Designing a nanobody against SpoIIID

The target is SpoIIID, a bacterial transcriptional regulator of sporulation.

Target sequence: MQDYIEQRVVEIGKYILATRATVRQVARFFGVSKSTVHKDVTDRLPRINQKMAKEVKKVLEHNKAERHLRGGEATRQKFLRLRQKST

Starting nanobody, numbered sequentially along the chain: QVQLVESGGGLVQAGGSLRLSCAASGRTSIIYGMGWFRQAQGKEREFVATITVIVGMKYYTNSVKGRFTISRDDATNTVYLQMNSLKPEDTAIYYCAARRPGRYGPANDQKGYDYWGQGTQVTVSS

This is the structural model for those sequences.
């Protein structure tokens, strides 16, 4: 049995909940690839603790949405300037 | 660049209790987990317990579950092992060990621990 993989998956999940870390930050901290982190939290964690997996998913989606909001605001401001000049 | 200093070992009757301490110093910001291994005379060093620094997860070998408790004081970078209901088979040199991030592996695998103390003797008489 791969006991350490299960330990890693639960530790990664709890680390994300405690720190709100991004997948990239988790990968760096634990010394694993980003794809390993994704597989751990999206495939393996639900099989171990579905409630925790749902909470982790919320954190990761929040992190992704926050990046989009920052980029979307900059793009929106550029678009508004271009419309003002054309009129 | 991490130093670990154990204390609290000694001689105790079976059924008794001891509390081990391990103080970490130096570059303690690189520590992900701290724990205890033990080595009885003529045997290989074996895992006892470990605690992770950030999330506080605790792992124990089966033979000590319910009897030993690991804890950590973040302010002093000190890990404790409370040993209750001691048995003669708990007699060993107890080593404090620490592991870094990026060396992740099984909690019970001593190859994952980069820093080690010199050990403290625990002797449990019958």
């Amino acid at each position: 049995m791969q006991d350490y993989i299960e330990q890693r998956v639960v530790e990664i999940g709890k680390y994300i909940l405690a720190t709100r870390a991004t997948v990239r930050q988790v990968a760096r901290f634990f010394g694993v690839s980003k794809s390993t982190v994704h597989k751990d939290v999206t495939d393996r964690l639900p099989r171990i603790n579905q409630k925790m997996a749902k909470e982790v998913k919320k954190v990761l989606e929040h992190n992704k949405a926050e990046r989009h909001l920052r980029g979307g605001e900059a793009t929106r401001q550029k678009f508004l300037r271009l419309r003002q000049k054309s009129t | 660049q991490v130093q670990l200093v154990e204390s609290g070992g000694g001689l105790v009757q079976a059924g008794g209790s001891l509390r081990l301490s391990c103080a970490a110093s130096g570059r303690t910001s690189i520590i992900y987990g701290m724990g205890w291994f033990r080595q009885a005379q003529g045997k290989e060093r074996e895992f006892v317990a470990t605690i992770t620094v950030i999330v506080g997860m605790k792992y124990y070998t089966n033979s000590v579950k319910g009897r030993f408790t690991i804890s950590r004081d973040d302010a002093t970078n000190t890990v404790y092992l409370q040993m209750n209901s001691l048995k003669p088979e708990d007699t060993a040199i107890y080593y404090c060990a620490a592991r870094r991030p990026g060396r992740y592996g099984p909690a019970n695998d001593q190859k994952g621990y980069d820093y080690w103390g010199q050990g403290t003797q625990v002797t449990v008489s019958s």

All structures and binding changes here are computed predictions, not laboratory measurements.

Can Y104K, in the nanobody's CDR3 loop, be regarded as beneficial for engaging the target?

Result: No, it is predicted to be detrimental. The mutant trades an aromatic ring for a flexible, positive side chain. Neither it nor the starting design has a reliable binding pose, so contacts cannot explain the loss. The starting design remains the incumbent, the best so far.

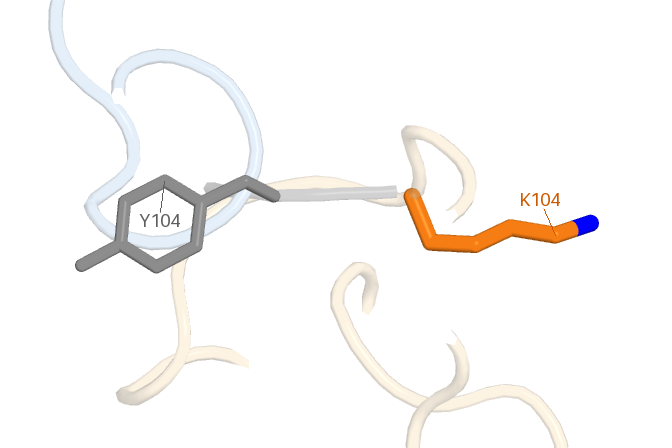
Y104K with the old binder overlaid on the new pose, the old side chain gray and the new one orange; target residues, blue in these close-ups, are too distant to appear. Only one of the repeated predictions is pictured each time, with dashes for its possible hydrogen bonds; the description keeps to bonds found in a majority of the models.

True or false: Y32K, in CDR1, changes binding very little.

Result: False; predicted binding deteriorates. Lysine again replaces a tyrosine ring, and the nanobody's placement stays uncertain. The substitution is dropped.

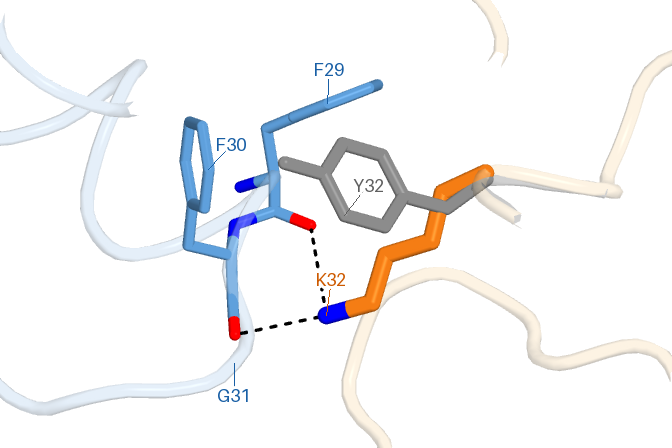
Y32K, with the old binder overlaid, beside target Phe29, Phe30 and Gly31.

Do R99K and Y104E, both in CDR3, make the binder stickier?

Result: No, it is modelled as less sticky. The first keeps a positive charge, while the second swaps a ring for an acid. With no dependable pose and both changes made together, neither can be singled out. Both are discarded.

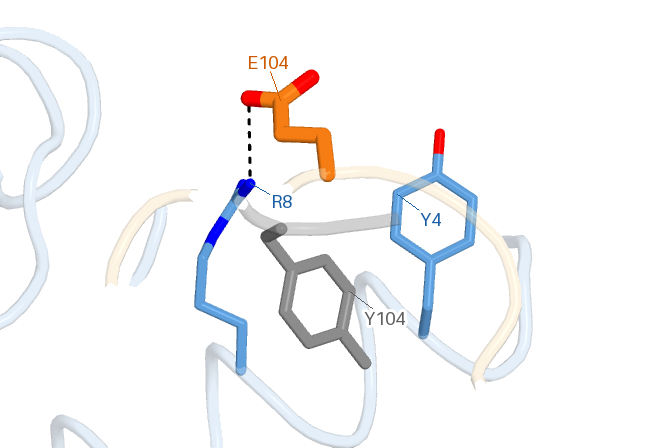
Y104E, with the old binder overlaid, near target Tyr4 and Arg8.

Is I54A, in CDR2, beneficial?

Result: No, it is computed to be detrimental. Alanine removes most of a hydrophobic side chain, though without a settled pose there is no telling what that surface touched. Ile54 stays.

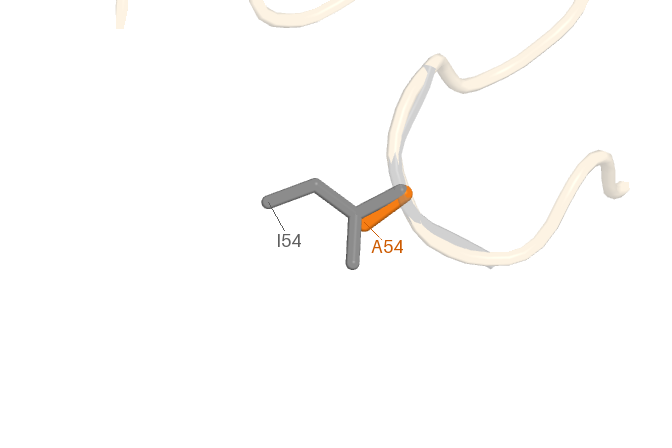
I54A, with the old binder overlaid and no target residue close enough to draw.

True or false: Y59F, in CDR2, makes little difference.

Result: False; binding is expected to weaken. Only a hydroxyl is removed, which suggests it matters, but the docking is too uncertain to name a partner. Tyr59 is retained.

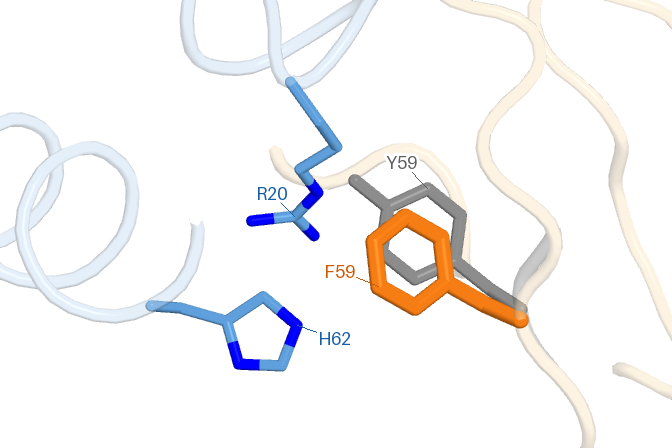
Y59F, with the old binder overlaid, near target Arg20 and His62.

Do Y59D in CDR2 and P106F in CDR3 make the nanobody stickier?

Result: No, less sticky in the prediction. One position loses a ring and gains a charge, while the other exchanges rigid proline for a bulky aromatic. The pose remains unresolved, and neither substitution is kept.

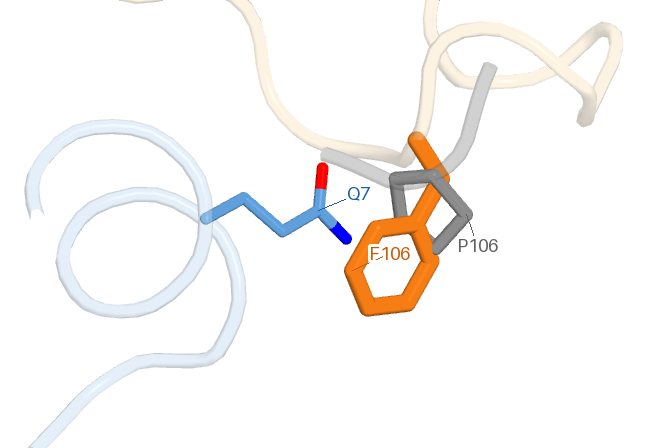
P106F, with the old binder overlaid, beside target Gln7.

Does V55M, in CDR2, benefit engagement of the target?

Result: No, the predicted effect is detrimental. Methionine is also hydrophobic, but longer and more flexible than branched valine. No trustworthy contacts show why it fares worse, and it is set aside.

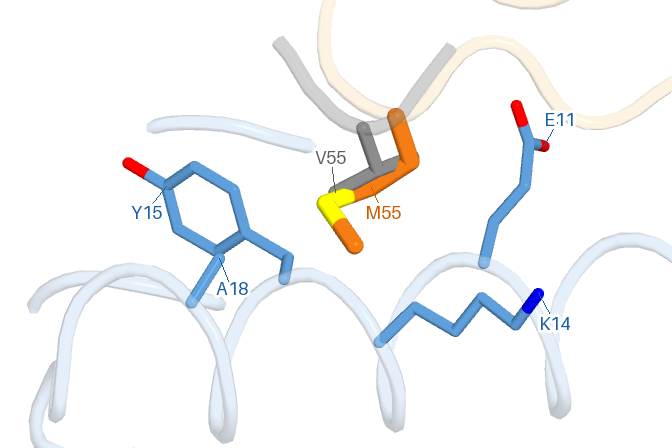
V55M with target Glu11, Lys14, Tyr15 and Ala18.

True or false: M57E, also in CDR2, leaves binding much as it is.

Result: False; modelled binding deteriorates. A nonpolar side chain becomes a charged one that is costly to bury, although the uncertain pose leaves that explanation untested. Met57 stays.

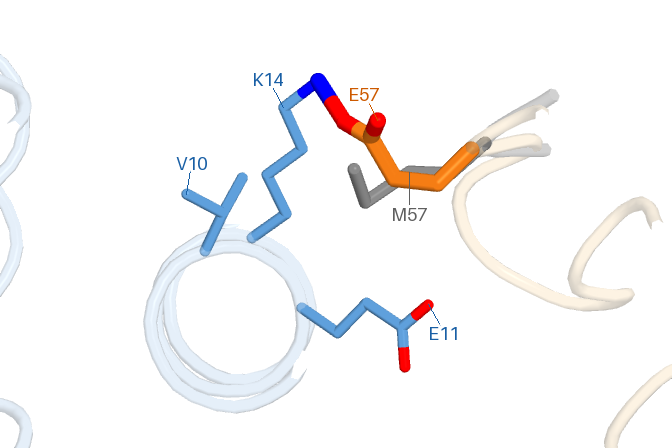
M57E with target Val10, Glu11 and Lys14.

Does Y32D, in CDR1, make the binder stickier?

Result: No, it is expected to be less sticky, still without a reliable pose. Both charges have now lost to tyrosine here, hinting that the ring is useful. The starting design is still the incumbent.

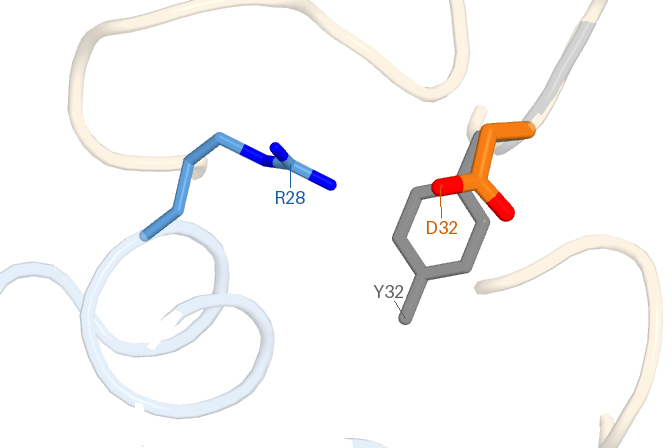
Y32D, with the old binder overlaid, near target Arg28.

Can G105S, in CDR3, be regarded as beneficial?

Result: Yes, it is predicted to be beneficial. The nanobody now adopts a credible pose, with Ser105 just grazing target Tyr4. So faint a contact hardly explains the gain. Serine allows fewer backbone conformations than glycine and may steady the loop. This mutant becomes the incumbent.

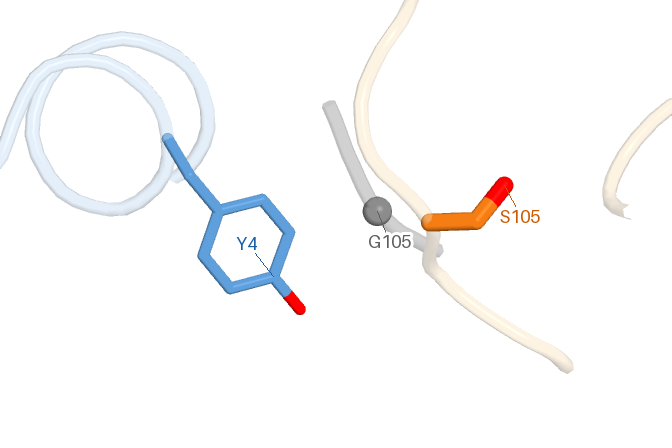
G105S beside target Tyr4.

True or false: compared with the incumbent, R99W in CDR3 changes binding very little.

Result: False; predicted binding deteriorates sharply. Arg99 only brushes target Glu11, yet with tryptophan the pose becomes unreliable again. Arginine may offer a favorable charge near that acid or support the loop's shape, but its light contact alone does not account for the loss. Arg99 stays.

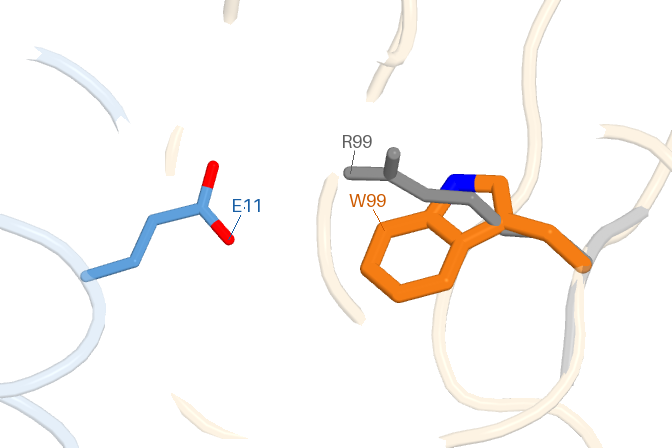
R99W, overlaid on the earlier design's pose, near target Glu11.

Does V55I, in CDR2, make the nanobody stickier?

Result: Yes, stickier as modelled. Val55 rests against Lys14 and Tyr15 on a target helix, and isoleucine keeps those contacts while also reaching Glu11. A slightly larger branched side chain seems to fit well. Methionine's earlier loss suggests that length alone is not enough, though it was tried before the pose settled. V55I joins the incumbent.

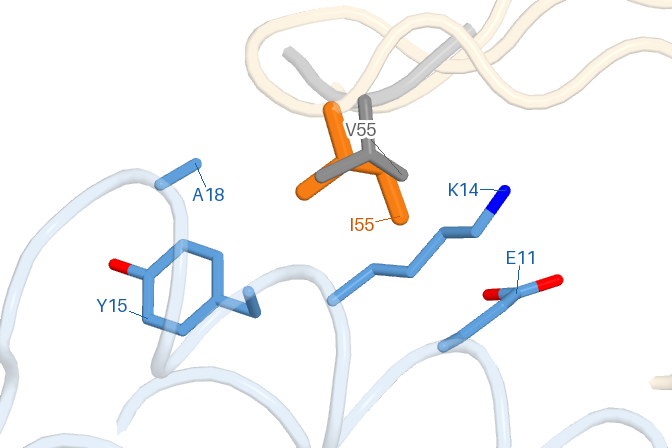
V55I with target Glu11, Lys14, Tyr15 and Ala18.

Is P101R, in CDR3, beneficial for engagement?

Result: Yes, and the predicted benefit is large. Proline and arginine both lie against target Phe29, so no new partner explains it. Arginine can spread its long chain and flat, charged tip over an aromatic ring, and removing proline may let the loop sit better; both are inferences. P101R is carried forward.

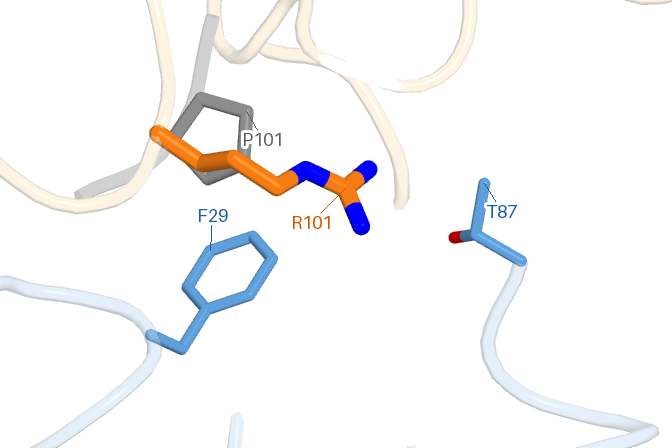
P101R with target Phe29 and Thr87.

True or false: Y104F and S105A, together in CDR3, change binding very little.

Result: True, according to the prediction. Tyr104 packs against target Arg8, Glu11 and Phe30, and hydrogen-bonds to Glu11 and the Arg8 backbone. Phenylalanine gives up those hydrogen bonds and the Glu11 packing. It keeps the packing on Arg8 and Phe30 and the backbone-to-backbone bond with Phe30, and adds contact with Tyr4 and Gln7.

Ser105 has no consistent target contact by this stage, whereas the Ala105 backbone hydrogen-bonds to target Gln7. Gains may offset losses, so the pair does not prove that the tyrosine hydroxyl is dispensable. The incumbent is unchanged.

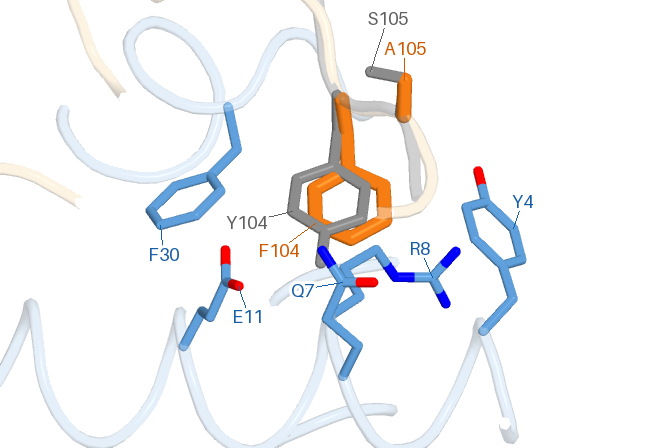
Y104F and S105A with target Tyr4, Gln7, Arg8, Glu11 and Phe30.

Do T52R in CDR2 and P106L in CDR3 make the binder stickier?

Result: Yes, it is computed to be stickier. Thr52 scarcely reaches target Glu11, while arginine packs against it and forms a salt bridge, a natural pairing for an acid. Leu106 keeps proline's contact with target Tyr4 and extends to Gln7. Elsewhere on the binder, Tyr104 gains packing and a hydrogen bond with Gln7, and Tyr32 stops packing against Glu11. The credit cannot be divided between the substitutions, and both enter the incumbent.

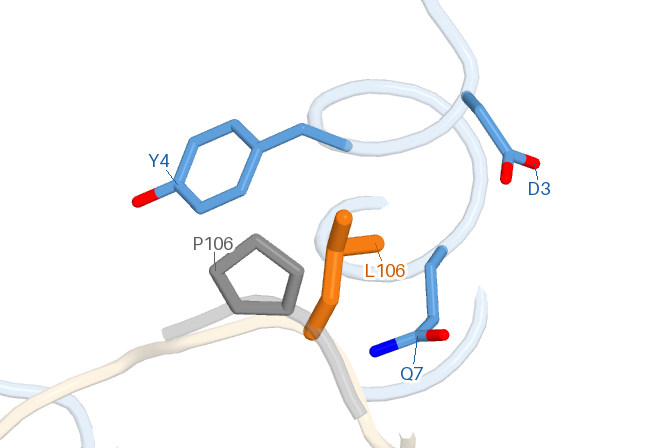
P106L with target Asp3, Tyr4 and Gln7.

Can Y32L, in CDR1, be regarded as beneficial?

Result: No, it is predicted to be strongly detrimental. Tyr32 hydrogen-bonds to target Glu11 and nestles against Phe29 and Phe30. Leucine retains only the Phe29 contact. Together with the lysine and aspartate mutants, this suggests that the position needs tyrosine's combination of ring and hydroxyl. Tyr32 stays.

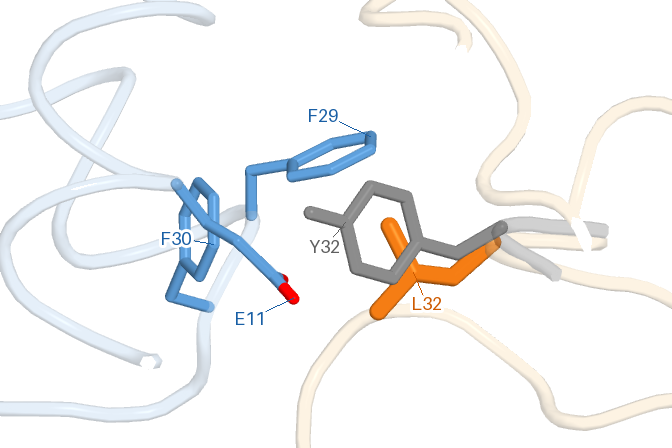
Y32L with target Glu11, Phe29 and Phe30.

True or false: M34V, in CDR1, has little effect on binding.

Result: True; predicted binding is about the same. Neither methionine nor valine makes a lasting contact with the target, which probably explains the indifference. The incumbent keeps Met34.

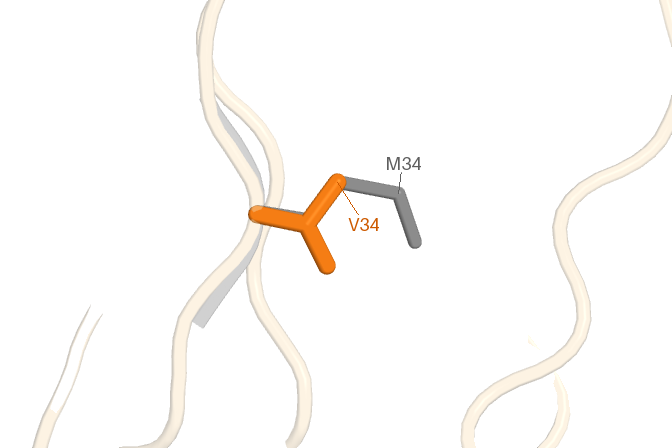
M34V, with no target residue near enough to draw.

Does Y104D, in CDR3, make the nanobody stickier?

Result: No, it is expected to be far less sticky. In the incumbent, Tyr104 touches target Tyr4, Gln7, Arg8, Glu11 and Phe30, combining packing with hydrogen bonds. With aspartate, no reliable pose remains. Every mutant with a charged residue here has lost, while the one with phenylalanine held level, so the ring is probably the key feature. Y104D is rejected.

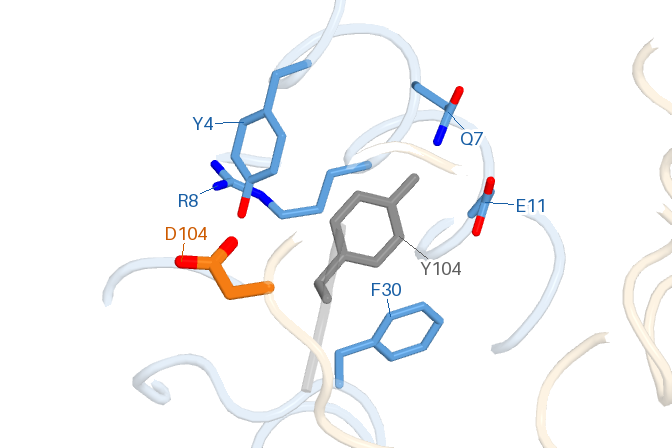
Y104D, overlaid on the earlier design's pose, with target Tyr4, Gln7, Arg8, Glu11 and Phe30.

The best design overall carries T52R, V55I, P101R, G105S and P106L. It is predicted to bind far better than the starting nanobody, with a confidently modelled interface.

Final sequence: QVQLVESGGGLVQAGGSLRLSCAASGRTSIIYGMGWFRQAQGKEREFVATIRVIIGMKYYTNSVKGRFTISRDDATNTVYLQMNSLKPEDTAIYYCAARRRGRYSLANDQKGYDYWGQGTQVTVSS

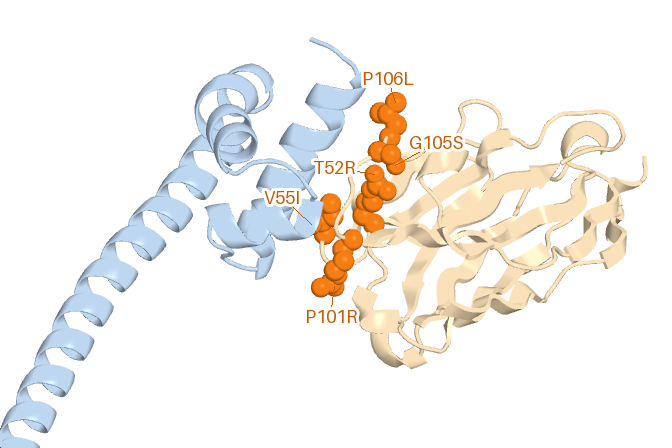
The final complex, with the target pale blue, the binder pale orange and the side chains that differ from the start as orange spheres.

The predictions favor a binder that covers the target's helical face from Tyr4 to Tyr15 together with Phe29 and Phe30. Target Glu11 is the polar hub, forming a salt bridge with binder Arg52 and hydrogen bonds with binder Tyr32, Tyr59 and Tyr104. These positions appear to suit a positive charge at 52, tyrosines at 32 and 59, and an aromatic ring at 104.

Around that hub, the models favor hydrophobic side chains. Binder Ile54 covers target Tyr15 and Phe29, branched Ile55 meets Glu11, Lys14 and Tyr15, and Met57 lies on Val10, Glu11 and Lys14. In CDR3, Leu106 covers target Tyr4 and Gln7, and arginine is much preferred to proline at 101, against Phe29. The binder's backbone also contributes hydrogen bonds, from Gly102 to Phe29, Tyr104 to Phe30 and Ala107 to Gln7. Serine is favored over glycine at 105, perhaps for loop shape.

The predictions argue against charged residues at binder positions 32 and 104, leucine at 32 and tryptophan at 99. On weaker evidence, gathered without a reliable pose, they also discourage alanine at 54, methionine at 55, glutamate at 57 and removing the hydroxyl of Tyr59.